# Design review: a nanobody against a bacterial L,D-transpeptidase domain

The target is a bacterial L,D-TPase catalytic domain-containing protein.

Target sequence: MALGTAVAAAEPQLTLQQTARRLPQTGDPIWLLSLHVNEETVMHFDAVSGRAHRQDANRHQTGSLAPLPPGTYSVGEVEPLGPTDPAELGPLWIGIEPRFATGRGHLGIHLDPSANRNANSGTLGCIGLINPEAMADLASLVEQRQVRTLQVMN

Starting nanobody, numbered sequentially along the chain: QVQLVESGGGLVQAGGSLRLSCAASGSISSSNRMGWYRQAPGKQRELVATIRRDGKTNYADSVKGRFTISRDNAKNTVYLQMNSLKPEDTAVYYCRHMRFIKGGAYKYWGQGTQVTVSS

In silico complex, binder last:
Amino acid sequence: MALGTAVAAAEPQLTLQQTARRLPQTGDPIWLLSLHVNEETVMHFDAVSGRAHRQDANRHQTGSLAPLPPGTYSVGEVEPLGPTDPAELGPLWIGIEPRFATGRGHLGIHLDPSANRNANSGTLGCIGLINPEAMADLASLVEQRQVRTLQVMN
Amino acid sequence: QVQLVESGGGLVQAGGSLRLSCAASGSISSSNRMGWYRQAPGKQRELVATIRRDGKTNYADSVKGRFTISRDNAKNTVYLQMNSLKPEDTAVYYCRHMRFIKGGAYKYWGQGTQVTVSS
């Protein structure tokens, strides 16, 4: 056996970053949720976070309705939701936990069924995906790749 | 709001059994997942067992075949039957209730109950 070289594999991770784009009907800023595997971006998902009119509110303040604050989060397991759960969370939930001190909690990644459709567009701070198919694809990738880390950028 | 009170902990010799109970002050019928977690001194809190509303269970590998989680929705109570206890099972055991609410998920924790397994 020849001398082996160990190559450290990069941990798969998600990043979230606000873009200059907006949803055309409701005006929510579009955030880009990206999956990175071995330091390569393998998938992108358009998302919303917070309410369209609360984007500049204090992102660490409980009840602000602002986007979730920047920093590192742990990513939990995919949870199926049922008819007794709030419809606004869609059929799938991926919990996220800040690894830093903040007033924001109870956060996750879920479908926003109202995105670009009515006044309920956006979230109360969670990461809301716009497309049901995208949410299903993300959930499958999080499980398949064992994604455990999310970086929320400014 | 749900308040959780654990009971049934104590000191037991290796090979013995204990039954933990977690009584909830509110309805648990809206919960997607109830569970037991434990934390030994100097270690992180770890999952022990979970049970869904539909009765589906999940166990940590370290307790499979020895521990059984169950729930009684009429009594708003979740149980953990712990058999063949080992000194490595020594920890504070916490009950957790997770409920999905408007805008997110909320976790409720009990105060914990001490389990000590002597060799």
């Amino acid at each position: 056996m020849a001398l082996g070289t160990a190559v450290a594999a990069a941990e798969p991770q998600l990043t979230l970053q606000q873009t200059a784009r907006r949803l055309p009907q409701t005006g929510d800023p579009i955030w880009l949720l990206s999956l990175h595997v071995n330091e390569e971006t393998v998938m992108h998902f358009d998302a919303v976070s917070g309410r369209a009119h609360r984007q500049d509110a204090n992102r660490h303040q409980t009840g602000s309705l602002a986007p979730l604050p920047p920093g590192t989060y742990s990513v939990g397991e995919v949870e199926p939701l049922g008819p007794t759960d709030p419809a606004e969370l869609g059929p799938l939930w991926i919990g996220i936990e800040p690894r830093f001190a903040t007033g924001r909690g109870h956060l996750g990644i879920h479908l926003d069924p109202s995105a670009n459709r009515n006044a309920n567009s956006g979230t109360l701070g969670c990461i809301g995906l716009i497309n049901p198919e995208a949410m299903a694809d993300l959930a499958s990738l999080v499980e398949q790749r064992q994604v455990r880390t999310l970086q929320v950028m400014n | 709001q749900v308040q959780l009170v654990e009971s049934g902990g104590g000191l037991v010799q290796a090979g013995g059994s204990l039954r933990l109970s977690c009584a909830a002050s509110g309805s648990i019928s809206s919960s997607n997942r109830m569970g037991w977690y434990r934390q030994a001194p100097g270690k992180q809190r770890e999952l022990v067992a979970t049970i869904r509303r539909d009765g589906k269970t999940n166990y940590a590998d370290s307790v499979k075949g020895r521990f059984t989680i169950s729930r009684d929705n009429a009594k708003n109570t979740v149980y953990l039957q712990m058999n063949s206890l080992k000194p490595e099972d020594t920890a504070v055991y916490y009950c957790r209730h997770m409920r999905f609410i408007k805008g997110g998920a909320y976790k409720y924790w009990g105060q914990g109950t001490q389990v000590t397994v002597s060799s």

All structures and binding effects described here are computed predictions, not measurements.

## CDR3 and the surface around target Trp93

Per the model, F100W+K102F+G103A moves binding sharply downward relative to the template, meaning the best design so far, here the starting nanobody. In the template, binder Phe100 rests against target Glu79, Leu81, Asp85, Leu89 and Trp93, while binder Lys102 and Gly103 only graze the surface. The mutant cannot be placed reliably. All three swaps add bulk to one stretch of CDR3, so crowding is plausible, but none can be singled out.

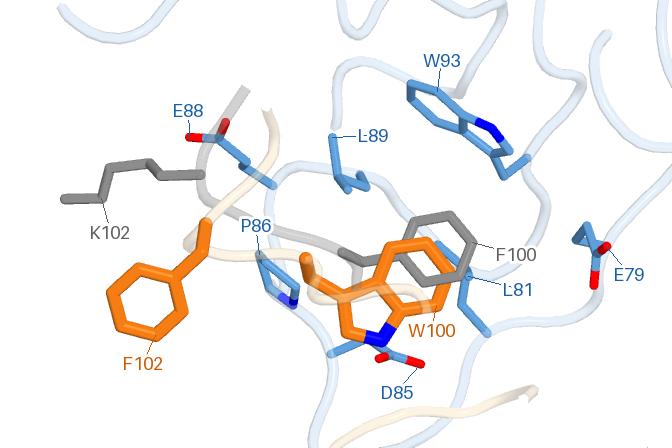
F100W and K102F laid onto the template's pose near target Leu81, Glu88, Leu89 and Trp93, with old side chains gray, new ones orange and target residues blue. Dashes in these pictures mark polar contacts in a single prediction; some don't hold up in repeat predictions, and the text doesn't count them.

The takeaway for A105Y is that predicted binding deteriorates. Binder Ala105 lies against target Trp93, and its backbone hydrogen-bonds to target His106. With tyrosine there, the model finds no dependable pose. Backbone pairing requires a close approach, which a large ring probably obstructs.

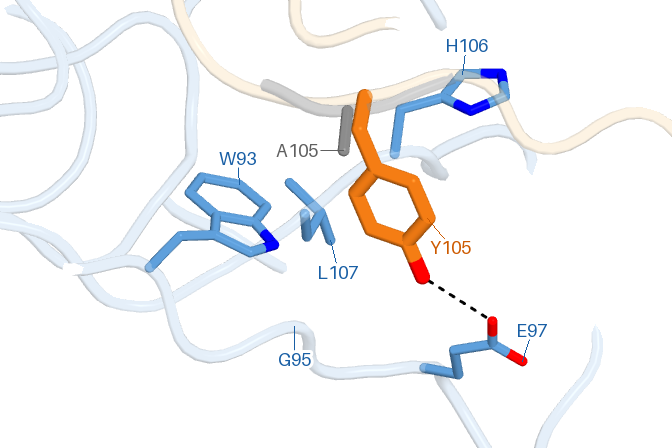
A105Y near target Trp93, Glu97 and His106.

As far as modelled binding goes, F100A+G103R+A105Q is strongly detrimental. The mutant strips the ring from binder Phe100 and puts long polar side chains at Gly103 and Ala105, beside target Leu89 and Trp93. No convincing complex emerges. Lost hydrophobic contact and added bulk could both contribute.

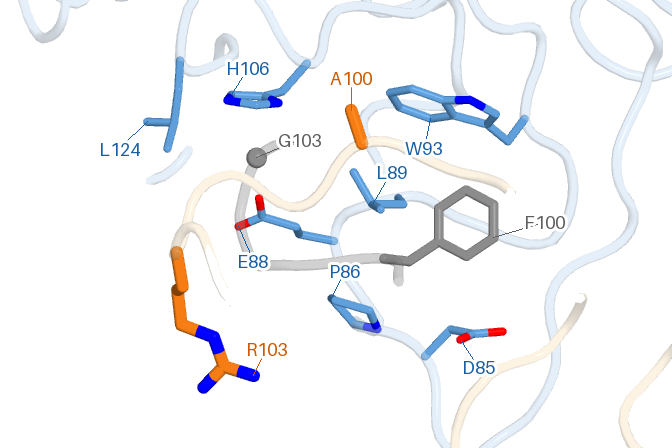
F100A and G103R laid onto the template's pose near target Leu89, Trp93, His106 and Leu124.

## CDR1 and CDR2 alongside CDR3

With R33K+G103E, computed binding falls far below the template's. Binder Arg33 in CDR1 forms salt bridges with target Glu77 and Glu79. Lysine keeps the charge but lacks the broad guanidinium group suited to bridging carboxylates. Glutamate meanwhile adds length and charge where binder Gly103 skims target Glu88 and Leu124. The mutant's pose is uncertain, leaving the two effects unresolved.

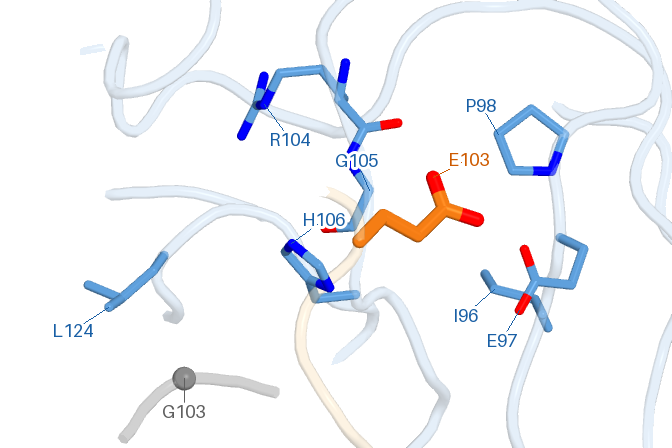
G103E laid onto the template's pose near target Glu97, His106 and Leu124.

For R53Y+G103I+A105L, the upshot is weaker predicted binding. The mutant replaces binder Arg53 in CDR2, which hydrogen-bonds to target Thr84, and puts branched hydrophobic groups at binder positions 103 and 105. Those groups might suit target Leu89 and Trp93 chemically, yet no reliable pose results. Fit may matter more here than hydrophobicity.

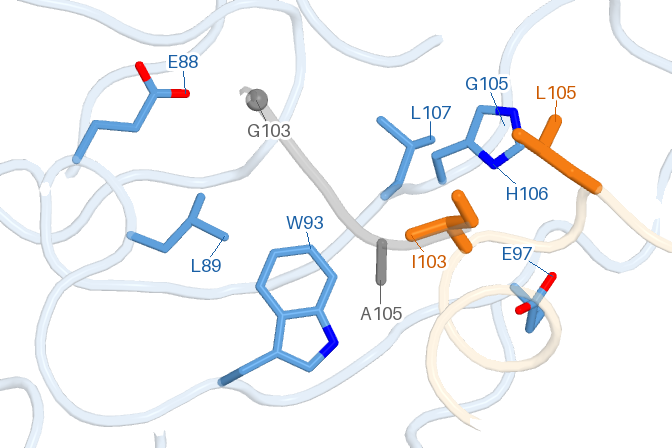
A105L and G103I laid onto the template's pose near target Leu89, Trp93 and His106.

R52V+G103V is detrimental to expected binding. Binder Arg52 only brushes target Pro80, and binder Gly103 has only light contacts, so neither swap removes a substantial interaction. The model nevertheless cannot settle on a pose. Valine may restrict the CDR3 backbone, though the contacts do not establish a cause.

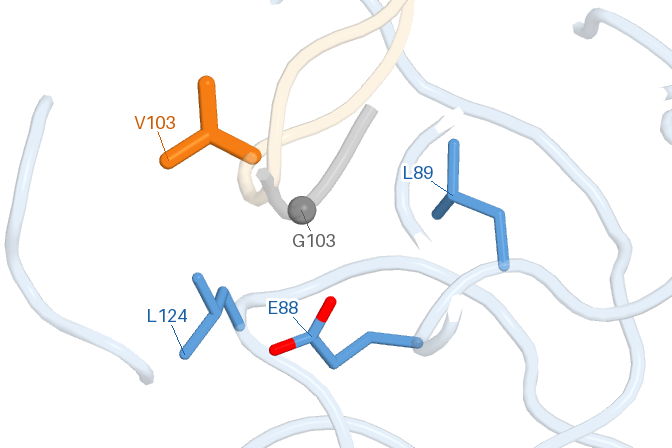
G103V near target Glu88, Leu89 and Leu124.

Per the model, R52K+G104D sends binding steeply downward. The swap at binder Arg52 keeps its charge. Binder Gly104, however, sits close to target Leu89, Trp93, His106 and Cys126, where aspartate could be both cramped and poorly solvated. That makes it the likelier suspect, but the mutant has no trustworthy pose and the swaps are not separated.

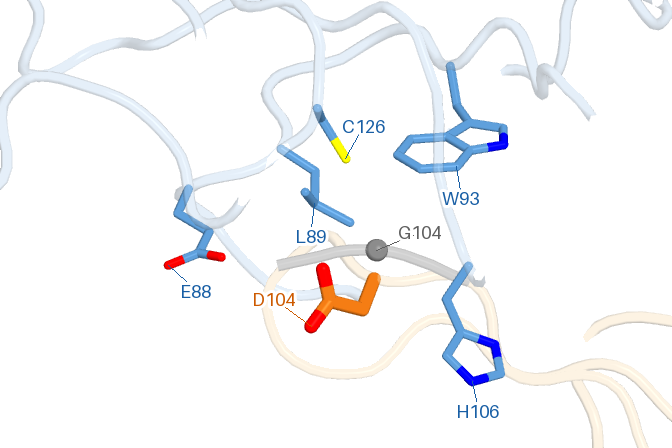
G104D laid onto the template's pose near target Leu89, Trp93, His106 and Cys126.

## Target residues 79 to 89 and the loop around Cys126

The takeaway for I101V is that predicted binding improves. Binder residue 101 grazes target Pro86 and Leu89 both before and after losing a methyl group. The visible change is next door, where binder Phe100 trades contact with target Asp85 for contact with Pro86. The smaller neighbor may let the ring settle on a less polar surface. This mutant becomes the template.

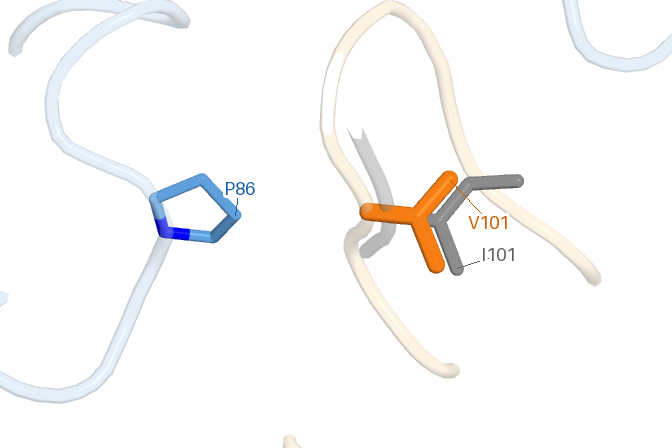
I101V near target Pro86.

As far as computed binding goes, N32S+R96K+A105D is highly detrimental. In the template, binder Asn32 hydrogen-bonds to target Asp85, binder Arg96 forms a salt bridge with target Glu79, and binder Ala105 lies against target Trp93. The mutant shortens both polar side chains and sets a charge beside the target's indole ring. It yields no dependable pose, and any of these changes could contribute.

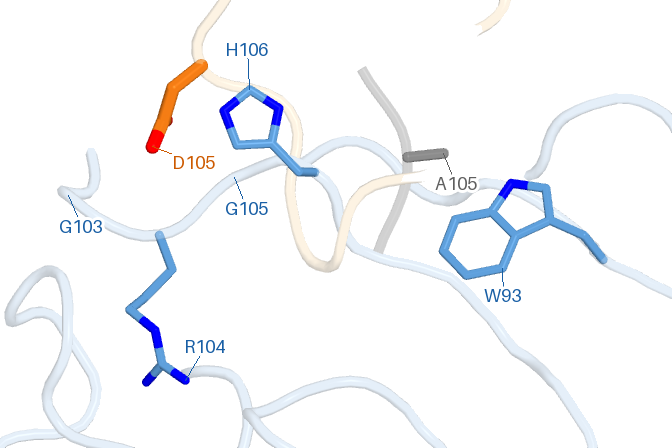
A105D laid onto the template's pose near target Trp93 and His106.

With R52Y+G103D, modelled binding moves upward. Binder Tyr52 brushes target Pro80 just as arginine did. Binder Asp103, in place of glycine's glancing contacts, hydrogen-bonds to target His110 and to the backbone of Leu124, Gly125 and Cys126, while nestling against Thr123, Leu124 and Cys126. Binder Met98 also picks up contact with target Glu79.

A short carboxylate is well suited to accepting hydrogen bonds from a loop's backbone amides, and the glutamate tried earlier may be too long for that geometry. The contacts point to Asp103, although no mutant isolates it from Tyr52. Both swaps enter the template.

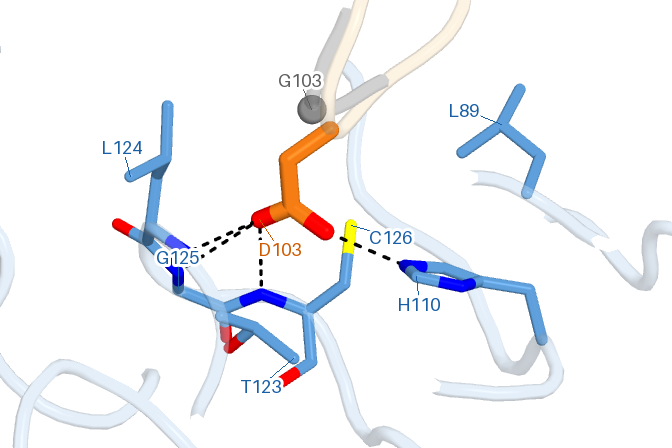
G103D near target His110, Thr123, Leu124, Gly125 and Cys126.

For F100Y+V101G+D103G, the upshot is a large loss of predicted binding. Binder Tyr100 keeps target Leu81, Leu89 and Trp93 and adds a hydrogen bond to Glu79, but leaves Pro86. Binder Gly101 still grazes the target, while returning to Gly103 erases the bonds to target His110 and the Cys126 loop.

Elsewhere, binder Arg33 loses its links to target Asp85 and the Pro80 backbone, and binder Arg96 loses its salt bridge to target Glu79. An added backbone hydrogen bond from binder Ala105 to target His106 apparently does not compensate. The result fits an important role for Asp103 without proving it.

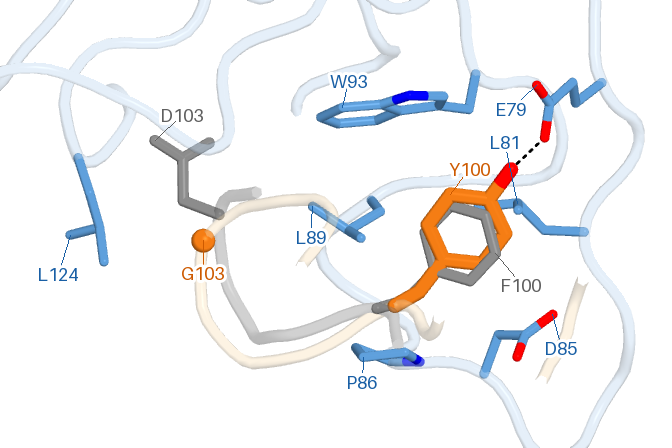
F100Y and D103G near target Glu79, Leu81, Leu89, Trp93 and Leu124.

Y52S+M98Y+A105L is strongly detrimental to expected binding. Binder Tyr52 has little target contact to lose, but the other swaps enlarge residues already seated against it: Met98 on target Glu79 and Ala105 on target Trp93. The model cannot place the mutant with confidence. Crowding would agree with A105Y, though the other swaps may share responsibility.

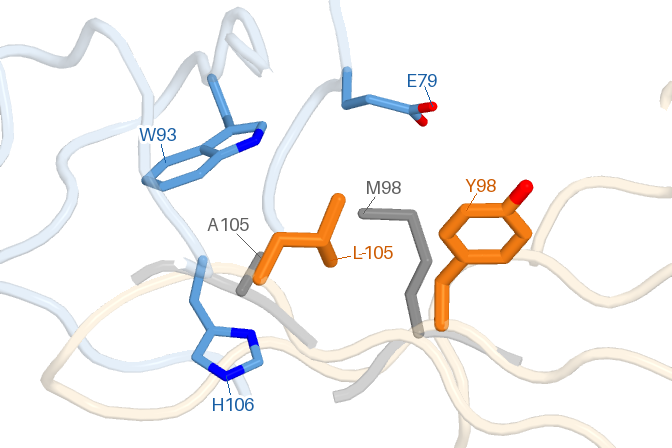
A105L and M98Y near target Glu79, Trp93 and His106.

## The contacts around target Arg51, Glu88 and Asp85

Per the model, K102Y moves binding far downward. Binder Lys102 leans on target Glu88 but also lies near the like charge of target Arg51. Tyrosine would remove that repulsion, yet the mutant has no reliable pose. Lysine's flexibility, or its charge beside Glu88, may be worth more than the repulsion costs.

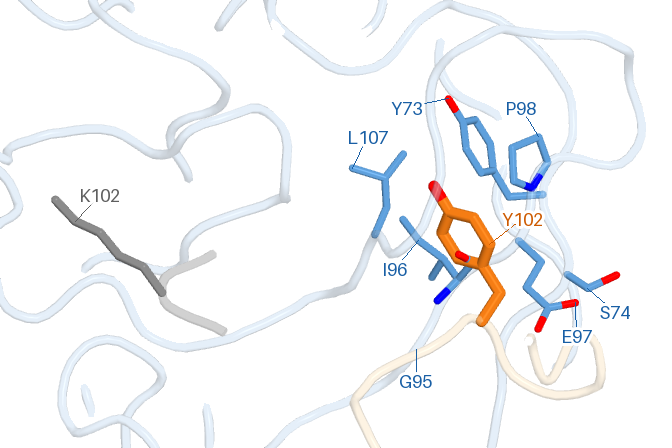
K102Y laid onto the template's pose, with target Tyr73, Ile96, Glu97 and Leu107 drawn.

The takeaway for M98V+K102Y is that predicted binding deteriorates sharply. The pose shifts, and binder Tyr102 lies against target Leu124 instead of Glu88. Binder Val98, shorter than methionine, loses target Glu79 and finds no lasting partner. Since K102Y does poorly alone, the cost of M98V itself remains unknown.

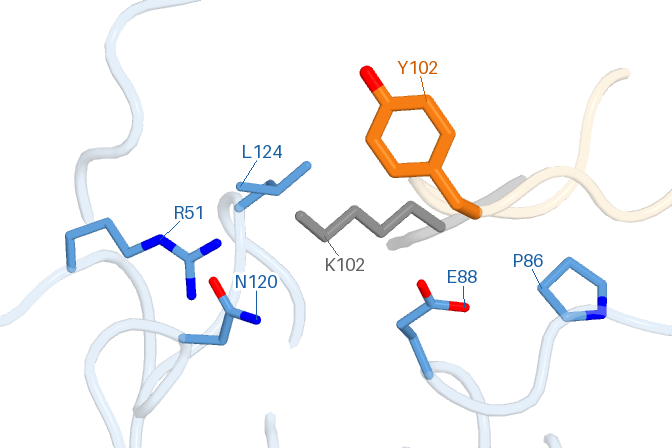
K102Y near target Arg51, Glu88, Asn120 and Leu124.

As far as modelled binding goes, R33K+G104E+K107R is severely detrimental. In this template, binder Arg33 engages target Asp85 and the Pro80 backbone, and binder Lys107 forms a salt bridge with target Glu97. Both swaps preserve charge but alter reach and hydrogen-bond geometry. The remaining swap puts an acid at binder Gly104, beside target Leu89 and Trp93. No credible pose emerges to distinguish their effects.

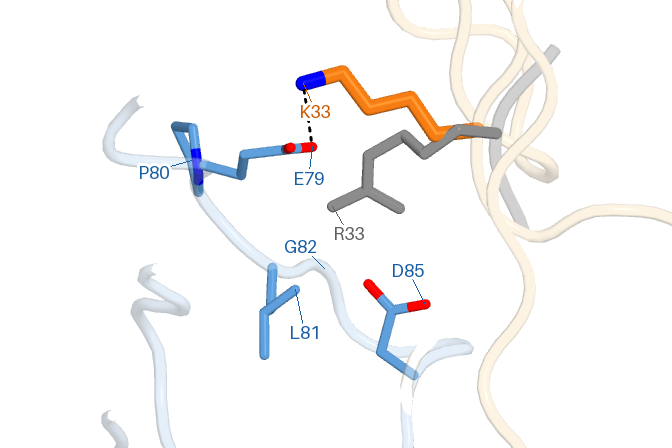
R33K near target Glu79, Pro80 and Asp85.

With N32S+R53G+N58K, computed binding rises above the template's. Binder Ser32 gives up asparagine's hydrogen bond to target Asp85, and binder Gly53 drops a faint contact with target Thr84. Binder position 58 has no persistent target contact as either residue. The contacts do not explain the gain, though they suggest that the lost interactions are dispensable. All three swaps join the template.

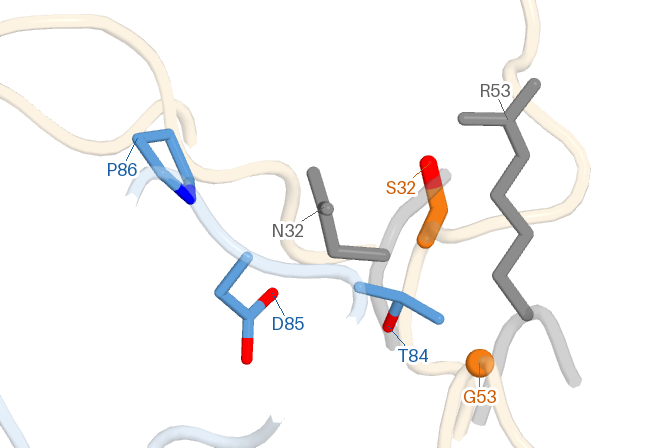
N32S and R53G near target Thr84, Asp85 and Pro86.

## Binder positions 98 and 102

For K102Y on this updated template, the upshot is much weaker predicted binding. Binder Lys102 still sits near target Arg51, now without steady packing against Glu88, and tyrosine again leaves the pose uncertain. Lost packing with Glu88 therefore cannot be the whole explanation. The rigid ring may simply fit this part of CDR3 poorly.

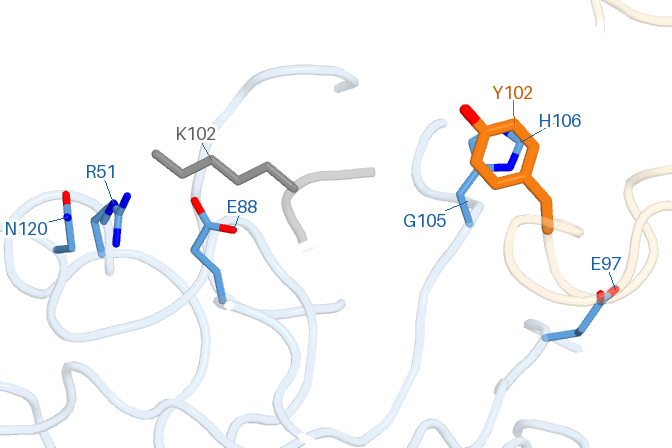
K102Y laid onto the template's pose near target Arg51, Glu88, His106 and Asn120.

M98V+K102Y on the same template is strongly detrimental to expected binding. Binder Val98 again loses target Glu79, and binder Tyr102 again meets target Leu124. Binder Phe100 exchanges target Pro86 for Glu79, while binder Asp103 loses its hydrogen bond to target His110 and its contact with Thr123. The ring's new contact seems to come at the expense of its neighbor's anchoring, although M98V may contribute.

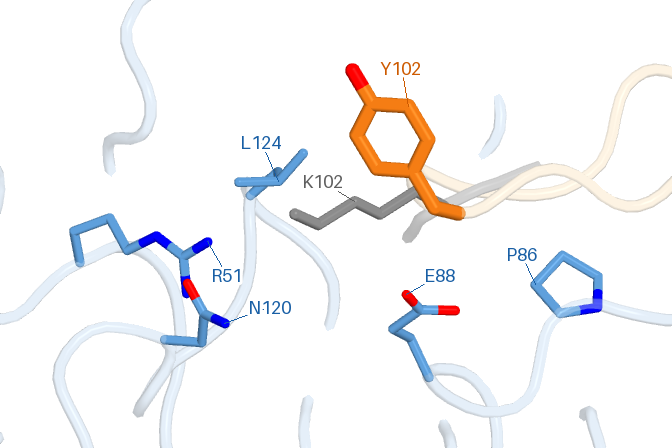
K102Y near target Arg51, Pro86, Glu88 and Leu124.

## What the target asks of a binder

The best design overall carries N32S+R52Y+R53G+N58K+I101V+G103D. It is predicted to bind far better than the starting nanobody, with moderate confidence in the modelled interface.

Final sequence: QVQLVESGGGLVQAGGSLRLSCAASGSISSSSRMGWYRQAPGKQRELVATIYGDGKTKYADSVKGRFTISRDNAKNTVYLQMNSLKPEDTAVYYCRHMRFVKDGAYKYWGQGTQVTVSS

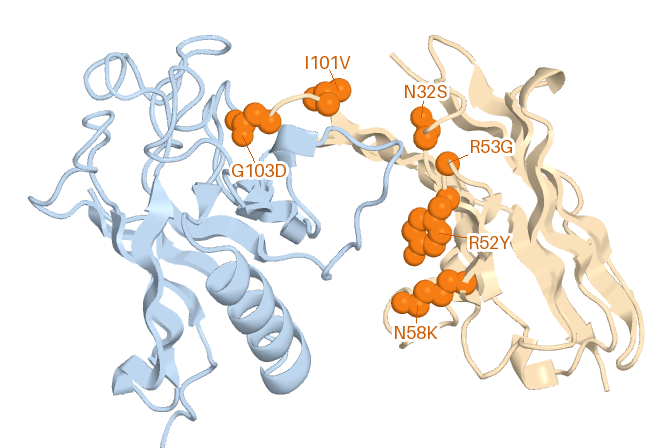
The whole final complex, with the target pale blue, the binder pale orange and side chains that differ from the start shown as orange spheres.

The predictions favor an interface carried mainly by CDR3. Binder position 100 suits a phenylalanine against target Leu81, Pro86, Leu89 and Trp93, with valine preferred to isoleucine at neighboring position 101. Position 103 suits a short acid that reaches target His110 and the backbone of Leu124 to Cys126. Binder positions 104 and 105 appear best kept small, letting Ala105 lie against target Trp93 and pair its backbone with target His106, which binder Tyr106 also contacts.

Around this core, the favored design meets the target's acids with positive charge: binder Arg33 with Glu79 and Asp85, Arg96 with Glu79, and Lys107 with Glu97. Binder Met98 adds contact with target Glu79. Mutants exchanging arginine and lysine at these sites are all predicted to bind worse, though always with other swaps present. Binder positions 32, 52, 53 and 58 contribute little direct contact in the final model and appear more open to change.

The clearest things to avoid, each tested alone, are tyrosine at binder position 105 and tyrosine at 102, where lysine is favored despite nearby target Arg51. Evidence from combined swaps also argues, less firmly, against acids at 104, against other replacements for Phe100, Met98 or Ala105, and against hydrophobic or longer side chains at 103.